Mutating a minibinder against a HicA family toxin

The binder covers a surface made largely of loops on a type II toxin-antitoxin system HicA family toxin from Leuconostoc mesenteroides. The patch mixes nonpolar side chains with exposed backbone and a few charges, and the 94-residue binder meets it with five beta strands.

Target sequence: MSKFEKKVAKMRNNPQGWGIDDLRPVFERYGFVEGPANPGSHVSFSHPKLEKINTIPVHKPIKPVYVKQLIDQIDYLEENKLCVI

Starting binder: SLNIYLYFVKKGGKLTLIANIYERTDDGWELIGKIEEDLSPNLTLEEMKEIAKRIAKEALKELNAEKANVFLVPIEIEGDKIKTYKLEEFEVLQ

This is the structural model for those sequences.
Amino acid sequence: MSKFEKKVAKMRNNPQGWGIDDLRPVFERYGFVEGPANPGSHVSFSHPKLEKINTIPVHKPIKPVYVKQLIDQIDYLEENKLCVI
Amino acid sequence: SLNIYLYFVKKGGKLTLIANIYERTDDGWELIGKIEEDLSPNLTLEEMKEIAKRIAKEALKELNAEKANVFLVPIEIEGDKIKTYKLEEFEVLQ
Repeated sequence: MSKFEKKVAKMRNNPQGWGIDDLRPVFERYGFVEGPANPGSHVSFSHPKLEKINTIPVHKPIKPVYVKQLIDQIDYLEENKLCVI
Repeated sequence: SLNIYLYFVKKGGKLTLIANIYERTDDGWELIGKIEEDLSPNLTLEEMKEIAKRIAKEALKELNAEKANVFLVPIEIEGDKIKTYKLEEFEVLQ
């Protein structure tokens, strides 16, 4: 349906081979906040309704565990109607 | 020290503050406090920073900590659209 929903579906089906620039717009679409700014090795994404802060090594490709973690968080947010705070 | 994420969420003419307060542990950052407050809907960034400083100082005192790193984020929600503004980062000392 949406560009982002299609991308999430692709990531769910195959969590390998994604870069941080693939994940960032998905994080942003679902209300995650990037930062603080960290030069170099890691990026952080937080969400007002989630306890866990995602700290993701930006070295490409992103390890599948971080992609799966984002997908699980999106599923939680959607199931509980928290995607739009 | 503490890490405090302060989200100022404007939705439907209402402004809600959500504060998530984290403490450093051996395994990273642990959420140890959460605040949710309704605020006046038309705050400036400067006013948001002053509220954030007040909350950070209160948290430092309550938790007997000396320093907080504050991450302040204004968020606007219109229908199903979310706009997040640039995260502001600053330090607060007890």

All structures and outcomes here are computed, so each verdict is a prediction rather than an assay result. Each variant is compared with its parent sequence, the best design up to that point.

The combination Y22L, I77A and L87F yields a binder predicted to grip the target far less firmly than the parent sequence. The model cannot place it reliably, so only the old contacts offer clues. The binder's Tyr22 hydrogen-bonds to the target's Glu51 backbone, which leucine cannot do. Alanine shortens binder Ile77's reach toward target Val84 and Ile85, and phenylalanine adds bulk against target Gly35. Any of these could be responsible.

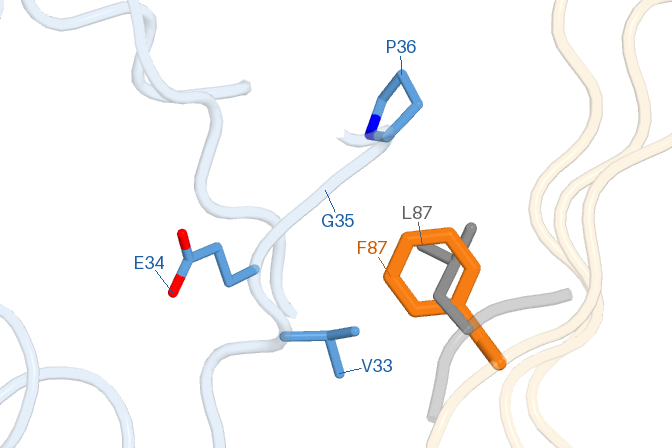
L87F, laid onto the parent's pose near target Val33, Glu34, Gly35 and Pro36, with the old side chain gray, the new one orange and target residues blue. Dashes in these pictures mark polar contacts in a single prediction; the description keeps to bonds found in a majority of the models.

With Y22S and K34E, predicted binding weakens sharply, and the pose is again uncertain. Serine is probably too short to reach target Glu51 and Ile53 as the tyrosine does. On strand 3, binder Lys34 donates a hydrogen bond to the target's Pro48 backbone, whereas glutamate would face that carbonyl with a negative charge.

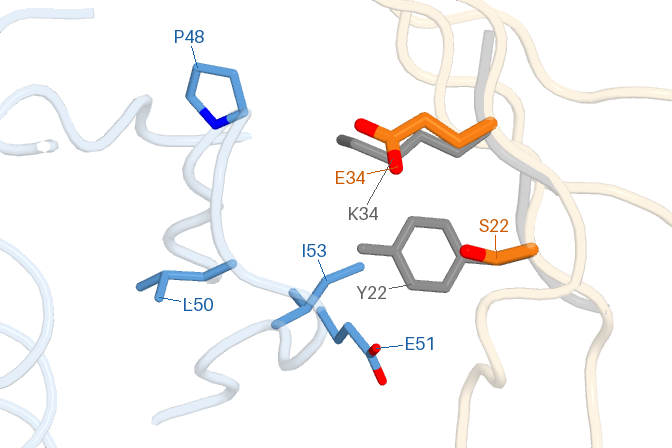
Y22S and K34E, laid onto the parent's pose near target Pro48, Leu50, Glu51 and Ile53.

The computed outcome of I18T and I82Y is a large loss of binding, with no dependable placement. Binder Ile18 rests against target Pro48, and binder Ile82 against target Gly31 and Val84. Threonine is smaller and more polar, and tyrosine much bulkier, so either could spoil a nonpolar fit.

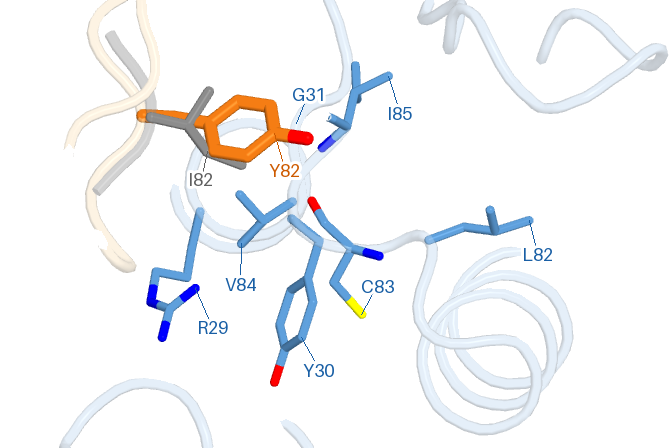
I82Y, laid onto the parent's pose near target Tyr30, Gly31, Val84 and Ile85.

Y22R yields a binder expected to hold the target more firmly, and it becomes the parent sequence. Arginine keeps the tyrosine's contact with target Ile53 and its hydrogen bond to the Glu51 backbone, and adds another to the Leu50 backbone. A guanidinium group has several donors, which plausibly suits neighbouring carbonyls. The gain comes even though binder Lys11 loses its hydrogen bond to the target's Ile85 backbone.

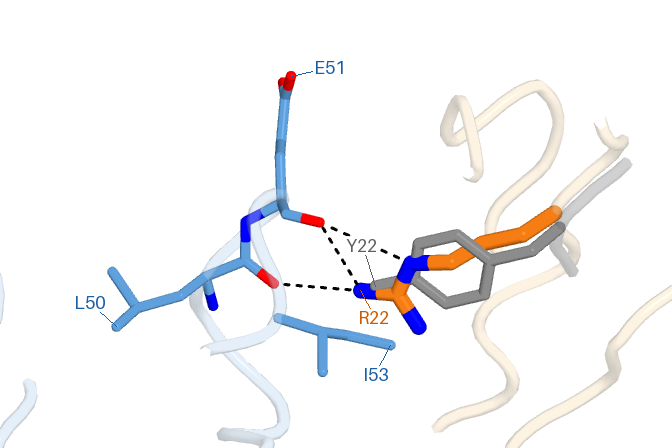
Y22R beside target Leu50, Glu51 and Ile53.

With N20E and E36Q, modelled binding drops steeply and the binder adopts a different pose. Its Asn20 had hydrogen-bonded to the target's Pro48 backbone, but the glutamate, lacking a donor, only grazes target Glu34 and Pro36. Binder Gln36 gives up the salt bridge to target Lys49 and finds no lasting partner. This variant cannot separate the two losses.

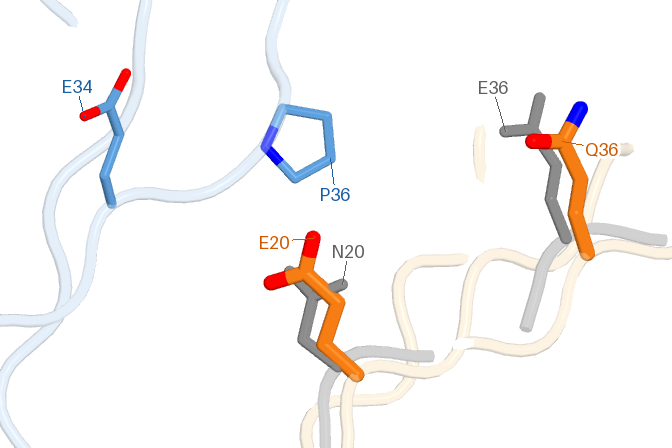
N20E and E36Q near target Glu34 and Pro36, with the old binder laid onto the new pose.

The outcome of R22Y and W29Y is no real change in predicted binding, so the parent sequence stays. Restoring the binder's Tyr22 drops the hydrogen bond to target Leu50, while neither ring at binder position 29 touches the target consistently. Perhaps W29Y compensates indirectly, or arginine's advantage is modest.

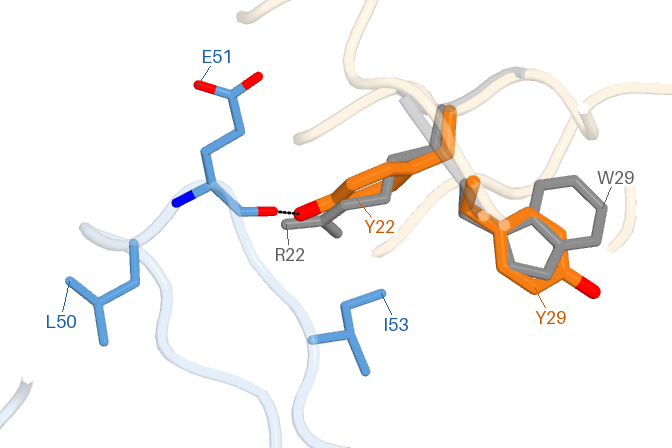
R22Y and W29Y, with target Leu50, Glu51 and Ile53.

Together, R22Y, L31F and L87R give a binder predicted to hold on much less firmly, with no trustworthy pose. Tyrosine at binder position 22 has been workable before, which shifts suspicion to the others. Phenylalanine enlarges the binder's contact residue at target Glu51, and arginine puts a charge where binder Leu87 lay against target Gly35 and Pro36.

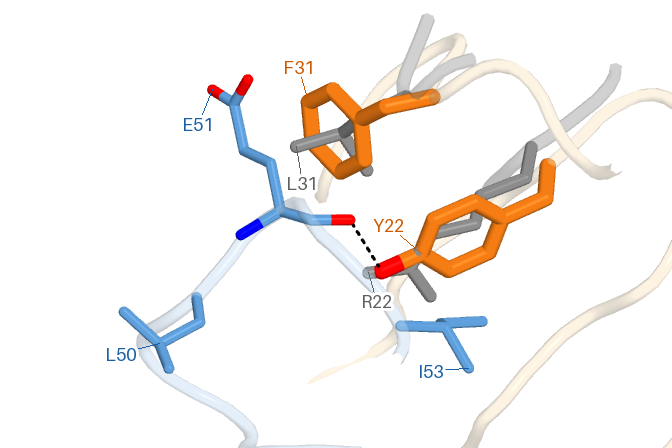
R22Y and L31F near target Leu50, Glu51 and Ile53.

With W29Y, L31F and K34R, predicted binding improves, and all three pass into the parent sequence. Binder Arg34 keeps the hydrogen bond to the target's Pro48 backbone and also lies against Lys49. Binder Phe31 meets target Glu51 as the leucine did, and Tyr29 still has no regular partner. The added arginine contact may explain the gain, though it is not isolated. Since Phe31 is tolerated here, L87R looks the likelier problem in the previous variant.

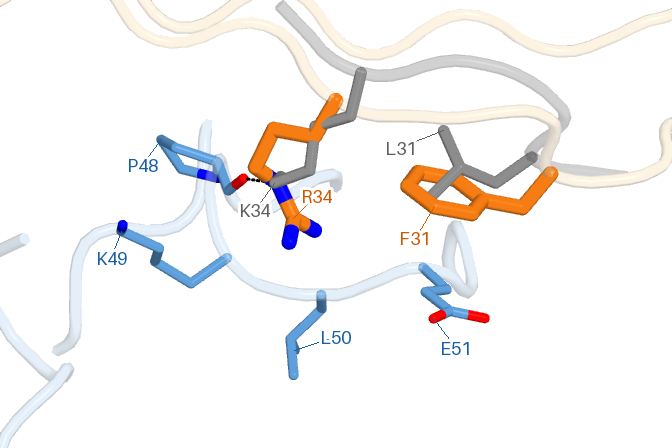
K34R and L31F beside target Pro48, Lys49, Leu50 and Glu51.

The predicted result of Y5L and Y7E is a large loss of binding, and the model cannot settle on a placement. Both tyrosines are on strand 1, Tyr5 touching target Ser46 and Ile53, and Tyr7 covering target Val33 and Pro48 while hydrogen-bonding to Ser46. Removing both rings and bringing a charge into this mostly nonpolar area probably disrupts the centre of the interface.

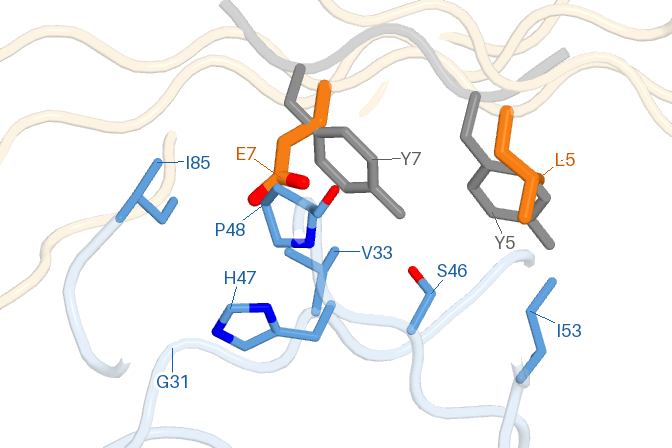
Y5L and Y7E, laid onto the parent's pose near target Val33, Ser46, Pro48 and Ile53.

F31D and I82M produce a binder with a far weaker computed grip and an unresolved pose. Aspartate replaces the ring lying against target Glu51 with a like charge, which could repel it. Methionine stays nonpolar but trades the branched shape of binder Ile82, next to target Val84, for a flexible chain. Either might contribute.

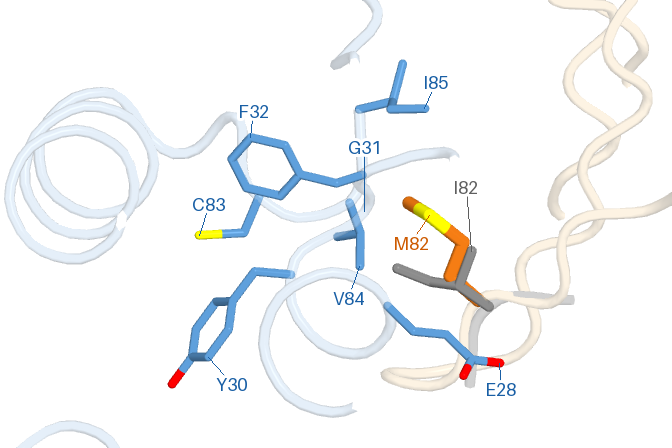
I82M, laid onto the parent's pose near target Gly31, Phe32, Val84 and Ile85.

With Y7F, K11E and T84I, binding is expected to weaken greatly, and no reliable complex emerges. Phenylalanine keeps the ring at binder position 7 but lacks the hydroxyl that bonds to target Ser46. Binder Lys11 and Thr84 only brush target Val84 and Val33, respectively. That makes the hydroxyl a tempting explanation, but the charge reversal and the loss of threonine could also matter.

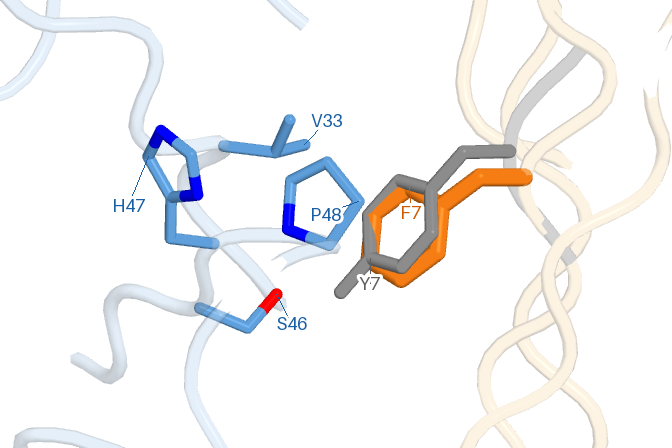
Y7F near target Val33, Ser46, His47 and Pro48.

The outcome of P74L and I77V, both on strand 4, is a predicted gain in binding, and both are carried forward. The mutated side chains do not explain it: binder position 74 makes no sustained contact either way, and Val77 has less contact with target Val84 than isoleucine had. Elsewhere, binder Tyr5 reaches target Pro36 and binder Phe71 reaches Val33 and Gly35, while binder Leu87 leaves Gly35 and Pro36. Replacing proline restores a backbone NH, which may let the sheet settle differently.

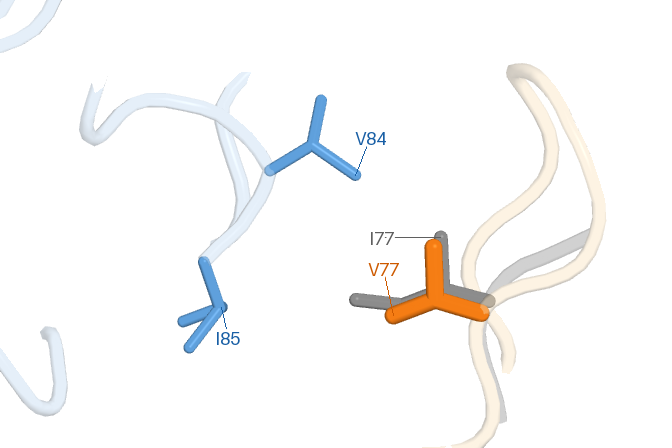
I77V beside target Val84 and Ile85.

R22Y with E89P yields a binder predicted to grip less firmly than the parent sequence. Tyrosine again loses the hydrogen bond to the target's Leu50 backbone, though it lies against Glu51 and Ile53. Binder Pro89 touches target Pro36 as the glutamate did, but binder Tyr5 loses that contact, and a new one between binder Lys86 and target Val33 evidently falls short. Since R22Y was neutral alongside W29Y, the proline may share the blame.

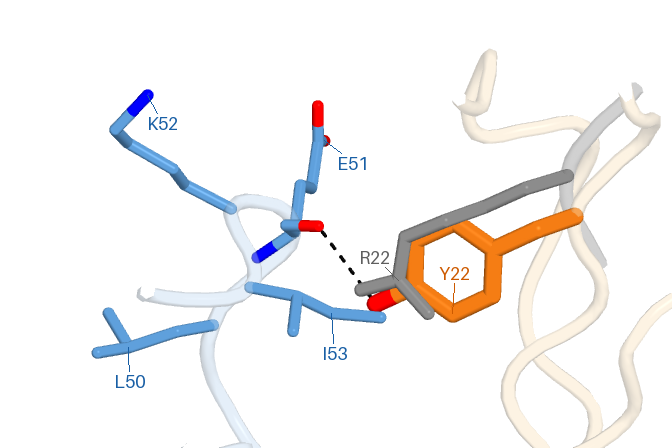
R22Y beside target Leu50, Glu51, Lys52 and Ile53.

With S1G, modelled binding holds steady, and the parent sequence is kept. Neither serine nor glycine at the binder's N-terminus engages the target, so removing this small side chain has little to disturb.

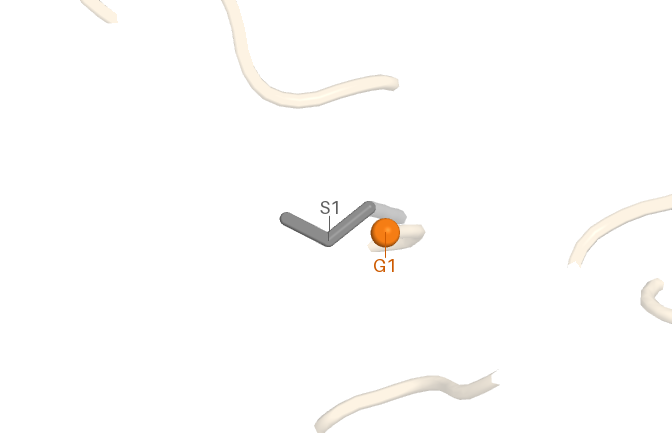
S1G, with no target residue close enough to be drawn.

The computed effect of V73A and K86P is a gain in binding, making this variant the parent sequence. Binder Ala73 still touches target Val33. On strand 5, Pro86 exchanges the lysine's hydrogen bond to the target's Glu34 backbone for a nonpolar contact with Val33. Nearby, binder Thr84 now meets target Glu28 and Gly31, its backbone hydrogen-bonding to Glu28. The smaller alanine and rigid proline may together let this strand sit closer.

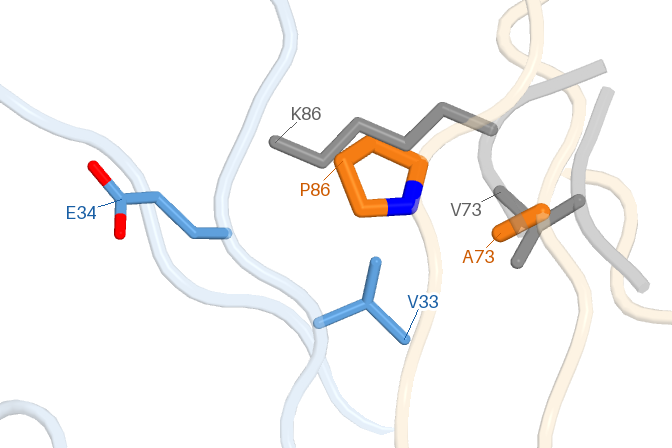
K86P and V73A beside target Val33 and Glu34.

E36R gives a binder expected to grip just as firmly, and it is not adopted. The salt bridge to target Lys49 disappears, and arginine finds no stable replacement, while binder Glu89 gains a hydrogen bond to the target's Ala37 backbone. The bridge therefore seems dispensable here, which hints that N20E was the more damaging partner of E36Q earlier.

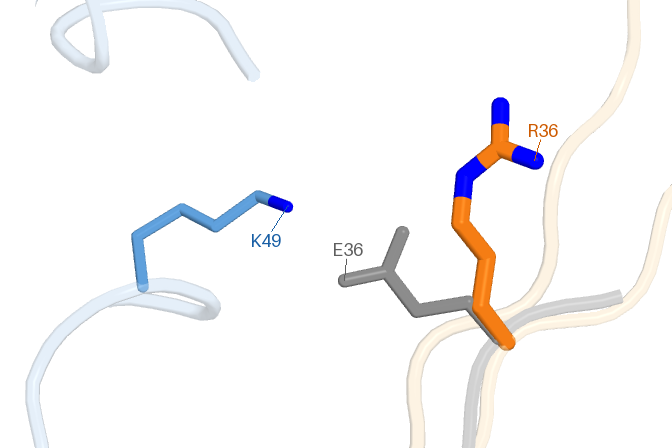
E36R beside target Lys49.

The best design overall carries Y22R, W29Y, L31F, K34R, V73A, P74L, I77V and K86P. It is predicted to bind far better than the starting binder, with a confidently modelled interface. In that model, binder Tyr29 also touches target Ile53 and hydrogen-bonds to its backbone, contacts not seen when the mutation was introduced.

Final binder: SLNIYLYFVKKGGKLTLIANIRERTDDGYEFIGRIEEDLSPNLTLEEMKEIAKRIAKEALKELNAEKANVFLALIEVEGDKIKTYPLEEFEVLQ

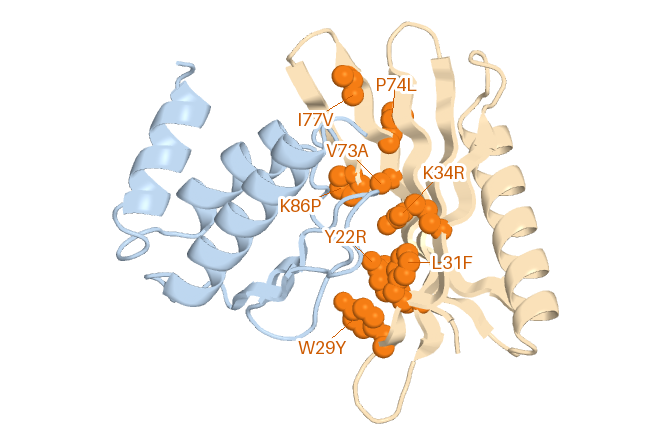
The whole final complex, with the target pale blue, the binder pale orange and side chains that differ from the start as orange spheres.

The predictions favor a binder that offers hydrogen-bond donors to the exposed backbone of target Pro48, Leu50 and Glu51. Binder Arg22, Asn20 and Arg34 supply them, and Arg22 is the only improvement shown by a single mutation. At the centre, the favored designs keep binder Tyr5 and Tyr7 over target Ser46, with Tyr7 providing both a ring and a hydroxyl. Around these they place nonpolar side chains: binder Phe71, Ala73, Ile75 and Pro86 on target Val33, Ile18 on Pro48, Phe31 on Glu51, and Val9, Val77 and Ile82 on Val84 and Ile85. Binder Thr84 extends the interface to target Glu28 and the Phe32 backbone.

The predictions disfavor variants with acidic residues at binder positions 7, 20, 31 or 34, a much shorter side chain at 22, replacements for Ile82, or bulk or charge at 87. Each of those changes came with others, so the individual warnings are tentative. The binder's first residue and the salt bridge to target Lys49 appear to matter little.